Q: The target is an N-acetyltransferase from Corynebacterium.

Target sequence: MITQETNRFVITDDGHRAGHTDYRDHNGERLFFHTEIGPEFGGRGLAGRLVEGALEQTDLPVVAICPFVRGWLEKNDHTHTWRTPTPADITWLQKELSR

Starting minibinder: NLEDEEIEEQLERVIREAEERIRREAERSGLPVIIRLEDVEEFDGRNLVQAIWRVVLGDRVIKRDAWIVRKDGKYSIPLLRFTASYQ

Structure prediction before any mutation:
């Protein structure tokens, strides 16, 4: 249901790719910055399942840039190490994504 | 005080600039667009701000966000992504 690809986790619903959450690894941390569910799959709780599954497969400290990932970490019980971003994280991410 | 008011006014202007960019991109779809600022979060002592908009495109509802960074007393938008969190 949730599989890892290069720089993202993908959720499949009934055999169809329904969405993904994107990350970049930097200095031993995983920066989650974008979560997307396709419009045809909205309203089914898939974003929460996707984020939960992505975090379960993550062994690095998390930087919660994506507001869905941050909201999940703030709202649910878990044992993940995480923090909010700094300006340096955002500046680095901008450069990384502009290549 | 006056410095705080200037900072808040500058942040308001940058948020409006980001909203205008989001509106222009959304309008390229040709669908009716409604945009509403939904949330503003501050991090690192106001040096980092995330603004989040609810965007209605025709019959779809999506979220967009902008990251706003303060450097040398000025806000700028280093990362503006039309990221969607379709629920």
């Amino acid at each position: 249901m949730i599989t890892q690809e290069t720089n993202r986790f993908v959720i499949t619903d009934d055999g169809h790719r329904a969405g993904h959450t994107d990350y970049r690894d930097h200095n031993g941390e995983r920066l989650f910055f974008h979560t997307e569910i396709g419009p045809e799959f909205g309203g089914r709780g898939l974003a929460g399942r996707l984020v939960e599954g992505a975090l379960e497969q993550t062994d690095l400290p998390v930087v919660a840039i994506c507001p869905f990932v941050r909201g999940w970490l703030e709202k649910n019980d878990h044992t993940h190490t995480w923090r909010t971003p700094t300006p340096a994280d955002i500046t680095w991410l901008q450069k990384e994504l502009s290549r | 005080n006056l410095e705080d008011e200037e900072i808040e006014e500058q942040l308001e202007r940058v948020i409006r600039e980001a909203e205008e960019r989001i509106r222009r991109e959304a309008e390229r779809s040709g669908l009716p667009v409604i945009i509403r600022l939904e949330d503003v979060e501050e991090f690192d002592g106001r040096n980092l701000v995330q603004a989040i908009w609810r965007v209605v495109l025709g019959d779809r509802v999506i979220k967009r966000d902008a990251w706003i960074v303060r450097k040398d007393g000025k806000y700028s938008i280093p990362l503006l992504r039309f990221t969607a969190s379709y629920q």

A: All structures and binding outcomes here are computed predictions, not measurements.

Q: The first round swaps the binder's D44→I and L48→I. Is predicted binding better, worse or tied?

A: Far worse. Loop position 44 trades the target's P87 for T86. On strand 2, I48 still meets the target's P85, T86, P87 and I90, as leucine did, so the contacts don't explain the drop.

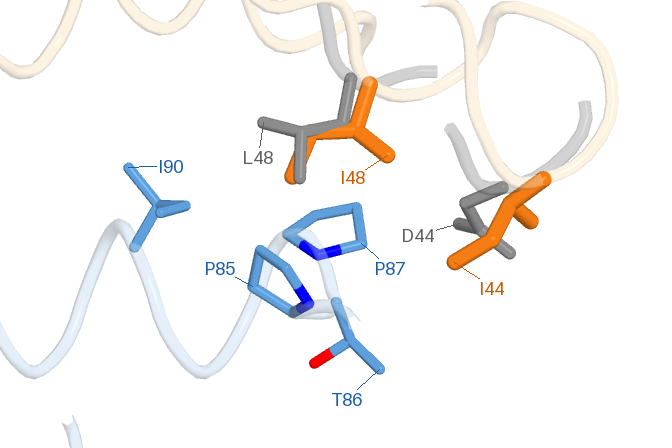
L48→I and D44→I by target P85, T86, P87 and I90, with old side chains gray, new ones orange and target residues blue. Here and below, any dashes link polar atoms that lie close in one sampled model; the discussion ignores those that don't recur across predictions.

Q: What is the predicted verdict on I52→F, V69→Y and T83→Y: tighter, looser or the same?

A: Much looser. The new rings all reach the target: F52 keeps P67, Y69 settles against P87, and Y83 replaces packing with a backbone hydrogen bond to H34. But the binder's Q50 loses target P67, and its Q87 loses a backbone bond to G43. The added bulk may disturb the fit.

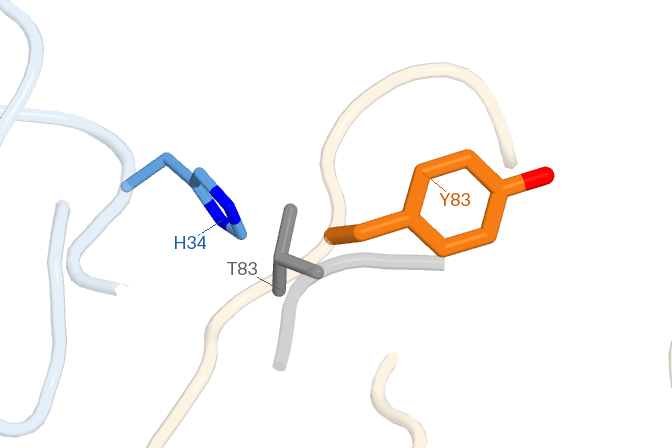
T83→Y beside target H34.

Q: With Q50→V and R81→W, is the binder expected to bind less well than the parent sequence?

A: No, about as well, and the parent stays. On strand 2, valine gives up glutamine's hydrogen bond to target R70 and only grazes P67, suggesting that bond is dispensable. Neither residue at 81 touches the target consistently.

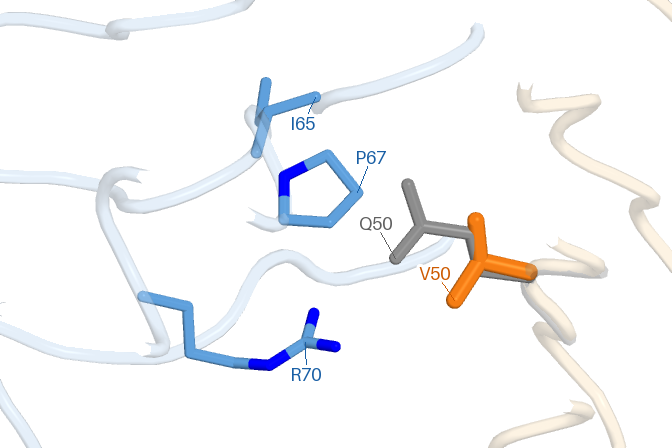
Q50→V with target I65, P67 and R70.

Q: Do F43→E, A84→F and Y86→N tighten the modelled grip?

A: Seemingly not; it loosens. On strand 1, F43 lay against the target's R70 and T84, whereas glutamate forms a salt bridge with R70. In the end loop, F84 gains target P67, but N86 largely gives up tyrosine's contacts with I37 and P39. Losing two aromatic contacts may outweigh the gains.

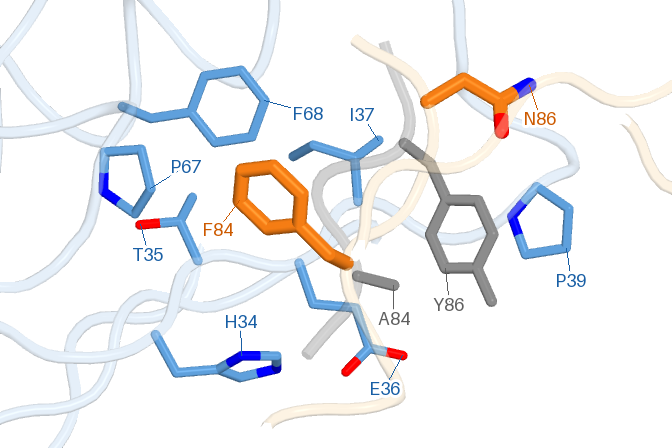
A84→F and Y86→N near target H34 to I37, P39, P67 and F68.

Q: How does the prediction rate E41→I, L48→I and T83→M: better, worse or tied?

A: Far worse. On strand 1, isoleucine cannot keep E41's salt bridge to target R70. I48 loses the target's T86, and M83 leaves H34. Any of these losses could contribute.

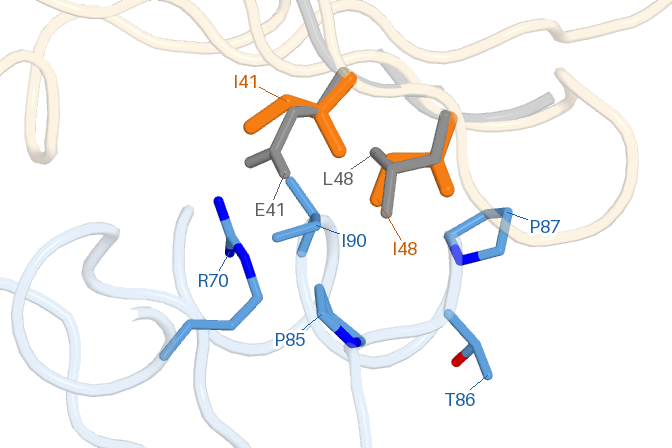
L48→I and E41→I with target R70, P85, T86, P87 and I90.

Q: Is predicted binding tighter, looser or the same with R60→L, W67→K and P78→R?

A: Looser. On strand 3, W67 covered the target's I65, P85 and I90, while lysine reaches only I90, probably a poor substitute for a broad nonpolar ring. L60 keeps target P39, and R78 keeps the backbone bond to Q94 while adding packing against I90 and Q94.

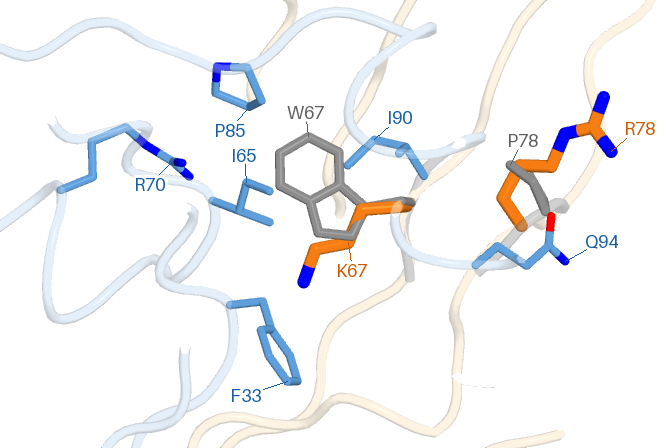
W67→K and P78→R among target F33, I65, R70, P85, I90 and Q94.

Q: Should we expect weaker binding from L48→I, S85→E and Q87→A?

A: Yes, much weaker. I48 loses the target's P85 and I90, perhaps because isoleucine branches closer to the backbone than leucine. In the end loop, E85 adds target A47 to F68, while A87 loses the backbone bond to G43.

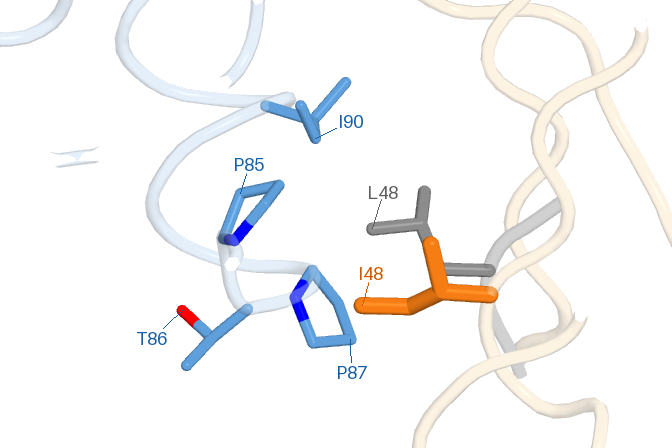
L48→I against target P85, T86, P87 and I90.

Q: Does the binder hold on more tightly with E41→K, L48→G and L79→F?

A: Seemingly not; the predicted grip loosens greatly. Lysine removes the salt bridge and shares target R70's charge, and glycine strips away leucine's packing. On strand 4, F79 adds the target's T91 and Q94 to I90 and L93, apparently without compensating.

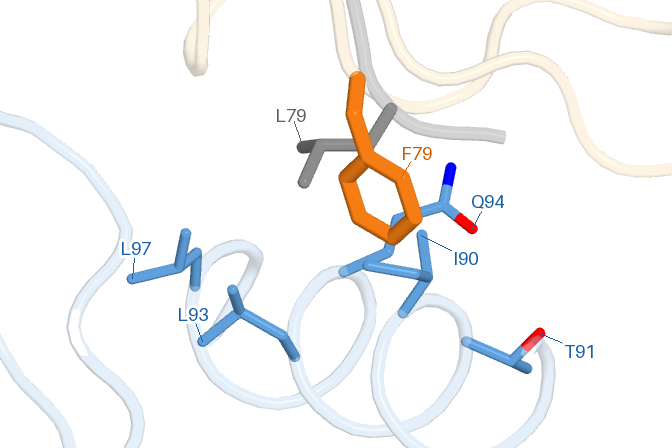
L79→F beside target I90, T91, L93, Q94 and L97.

Q: Better, worse or tied in the prediction: I52→K with A84→L?

A: Worse. On strand 2, lysine still touches target P67 but puts a positive charge near R70, so repulsion is plausible. A84 only skimmed the target, and leucine finds no lasting partner.

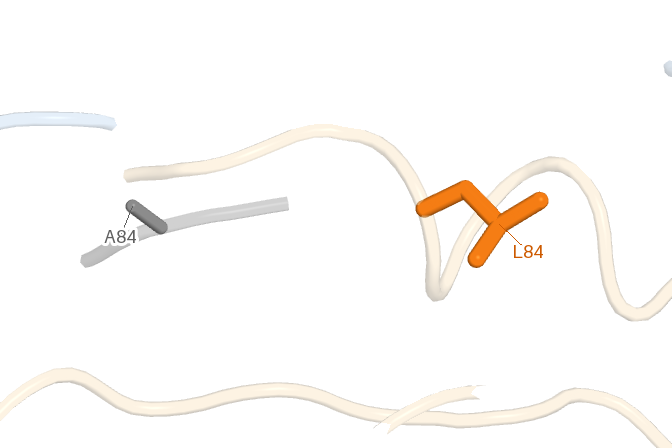
A84→L, with the old binder laid onto the new pose and no target residue close enough to draw.

Q: And the computed verdict on E41→Q, F43→D and S85→Y?

A: Looser. At target R70, Q41 reduces a salt bridge to a hydrogen bond, D43 replaces aromatic packing with a salt bridge, and the binder's Q50 loses its bond. Y85 meets target F68, as serine did. Again, acid at 43 seems not to replace the ring.

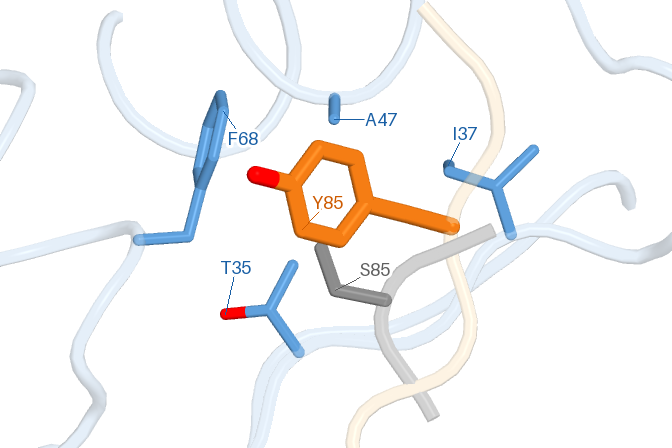
S85→Y near target T35, I37, A47 and F68.

Q: Do F43→H, N47→W and Q50→Y weaken predicted binding relative to the parent sequence?

A: Yes, greatly. F43 and Q50 both engaged target R70, and N47, on strand 2, brushed P87. The variant cannot be placed reliably, so its contacts offer no explanation.

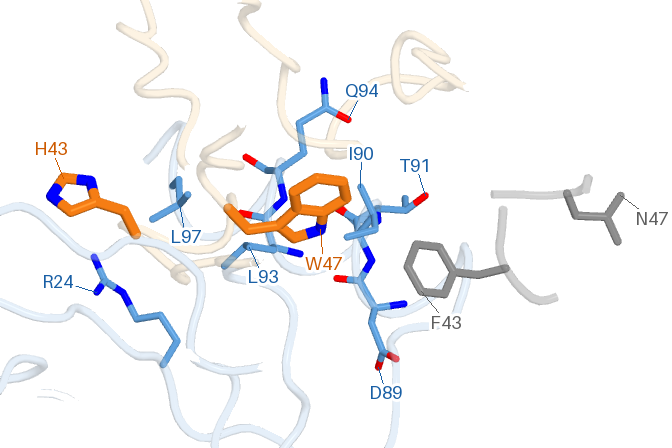
F43→H and N47→W, laid onto the parent's pose, with target R24, D89, I90, T91, L93, Q94 and L97.

Q: Is a firmer hold predicted for Q50→Y with A84→G?

A: No, the grip loosens. Tyrosine keeps target P67 but loses the R70 bond, and G84 makes no stable contact. The binder shifts, pulling its I52 off P67. Since valine was tolerated without that bond, tyrosine's bulk is a plausible cause.

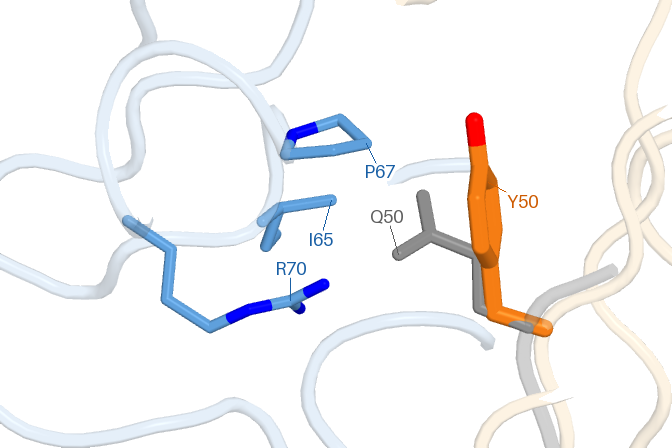
Q50→Y with target I65, P67 and R70.

Q: How would you tag the prediction for L48→Y, Q50→E and Q87→N?

A: Far worse. The original residues held the target's P85 to I90 patch, P67 and R70, and G43, respectively. The new placement is too uncertain to say what becomes of those contacts.

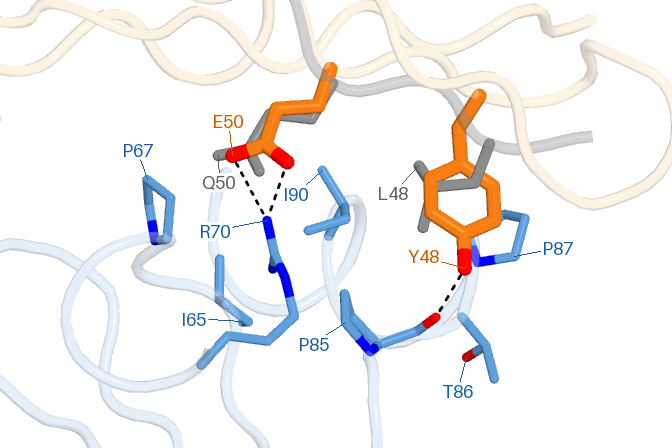
L48→Y and Q50→E with target I65, P67, R70, P85, T86, P87 and I90.

Q: Tighter, looser or the same for R81→F with T83→G?

A: Tighter, as predicted, and this becomes the parent sequence. On strand 4, where arginine had no regular partner, F81 rests against the target's nonpolar F33 and L97. G83 mostly releases H34, and the binder's Q87 loses its bond to G43. Tryptophan at 81 found no such contact, so ring size or glycine's flexibility may matter; the round cannot separate them.

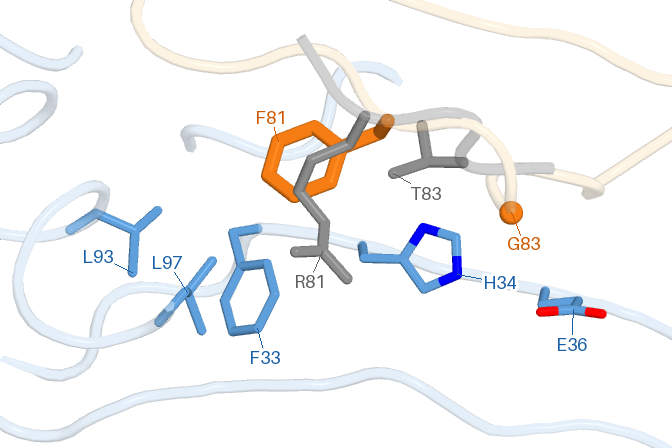
T83→G and R81→F near target F33, H34, E36, L93 and L97.

Q: Are P78→A, F82→V and A84→G predicted to bind less well than this parent?

A: No, better, and all three carry forward. On strand 4, A78 exchanges proline's packing against target I90 and Q94 for a backbone hydrogen bond to Q94. Neither V82 nor G84 holds a target contact. Smaller residues may let the end loop settle, though no single swap can be credited.

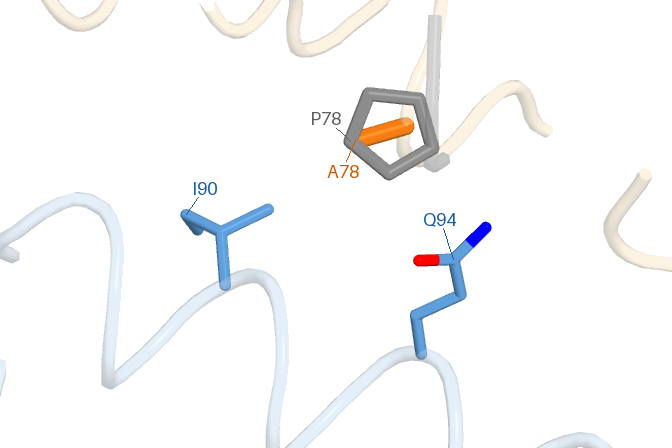
P78→A beside target I90 and Q94.

Q: Do L48→V and Y86→L strengthen the modelled hold?

A: Seemingly not; it loosens greatly. The shorter valine loses the target's P85 and I90. In this parent, Y86 lies against target F33, H34 and L97, and leucine keeps only L97. The binder's A78 also loses its Q94 bond.

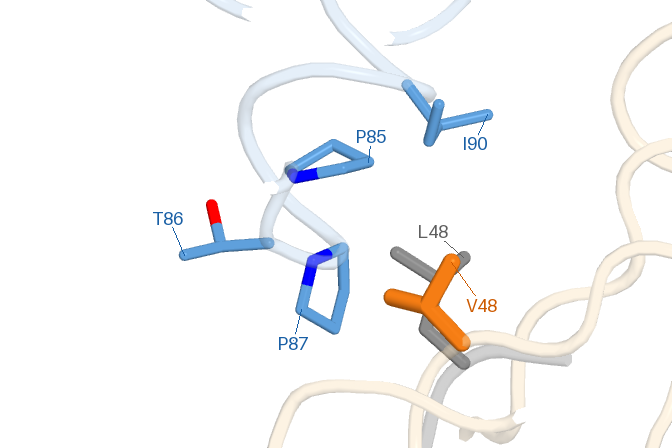
L48→V against target P85, T86, P87 and I90.

Q: Are Q50→E, I52→E and Y86→W predicted to be better, worse or tied?

A: About tied, so the parent stays. E50 forms a salt bridge with target R70 but loses a hydrogen bond to I65's backbone. E52 only skims P67, and W86 loses tyrosine's contacts. Charge attraction may offset the lost packing.

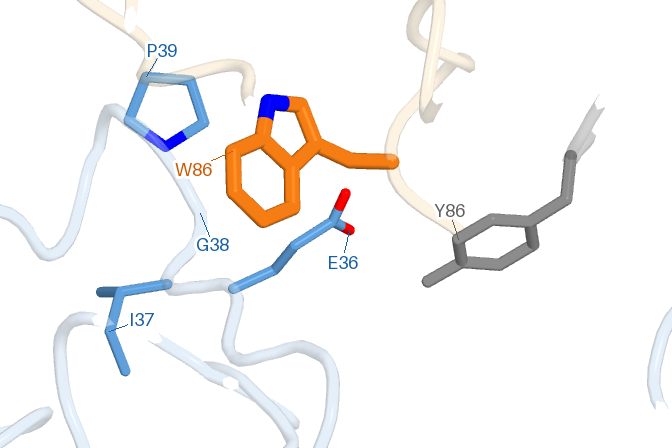
Y86→W, with the old binder laid onto the new pose, near target E36, I37, G38 and P39.

Q: Which design is best overall?

A: The one carrying P78→A, R81→F, F82→V, T83→G and A84→G, predicted to bind better than the start, with a confidently modelled interface.

Final sequence: NLEDEEIEEQLERVIREAEERIRREAERSGLPVIIRLEDVEEFDGRNLVQAIWRVVLGDRVIKRDAWIVRKDGKYSIALLFVGGSYQ

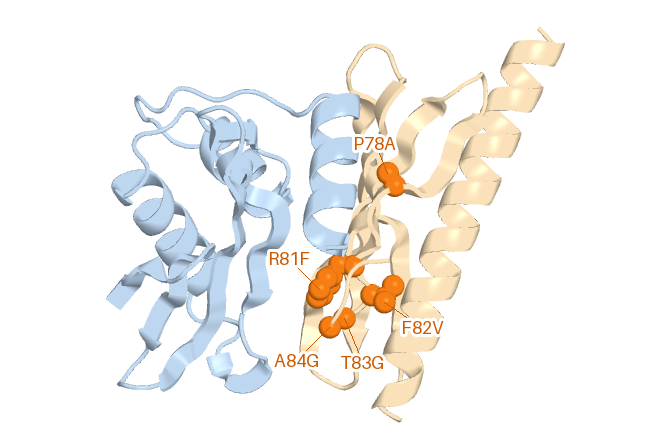
The final complex, with the target pale blue, the binder pale orange and side chains that differ from the start as orange spheres.

Q: What does this target want from a binder?

A: The predictions favor nonpolar cover for the target's P85, P87 and I90 region, supplied by the binder's L48, W67 and L79. Every variant replacing L48 fares far worse, though always alongside other swaps. At target R70, they favor an acid at binder position 41 and phenylalanine at 43.

Near target F33, H34 and L97, they favor the binder's F81 and Y86, with small residues at 82 to 84; in the final model, F81 touches H34 and Y86 covers all three. Alanine at 78 keeps a backbone bond to target Q94.

Binder positions 50 and 52, by target P67, appear more forgiving and accept acids. The predictions argue against bulky rings there, positive charge near R70, and trading aromatic packing at 43 for a salt bridge.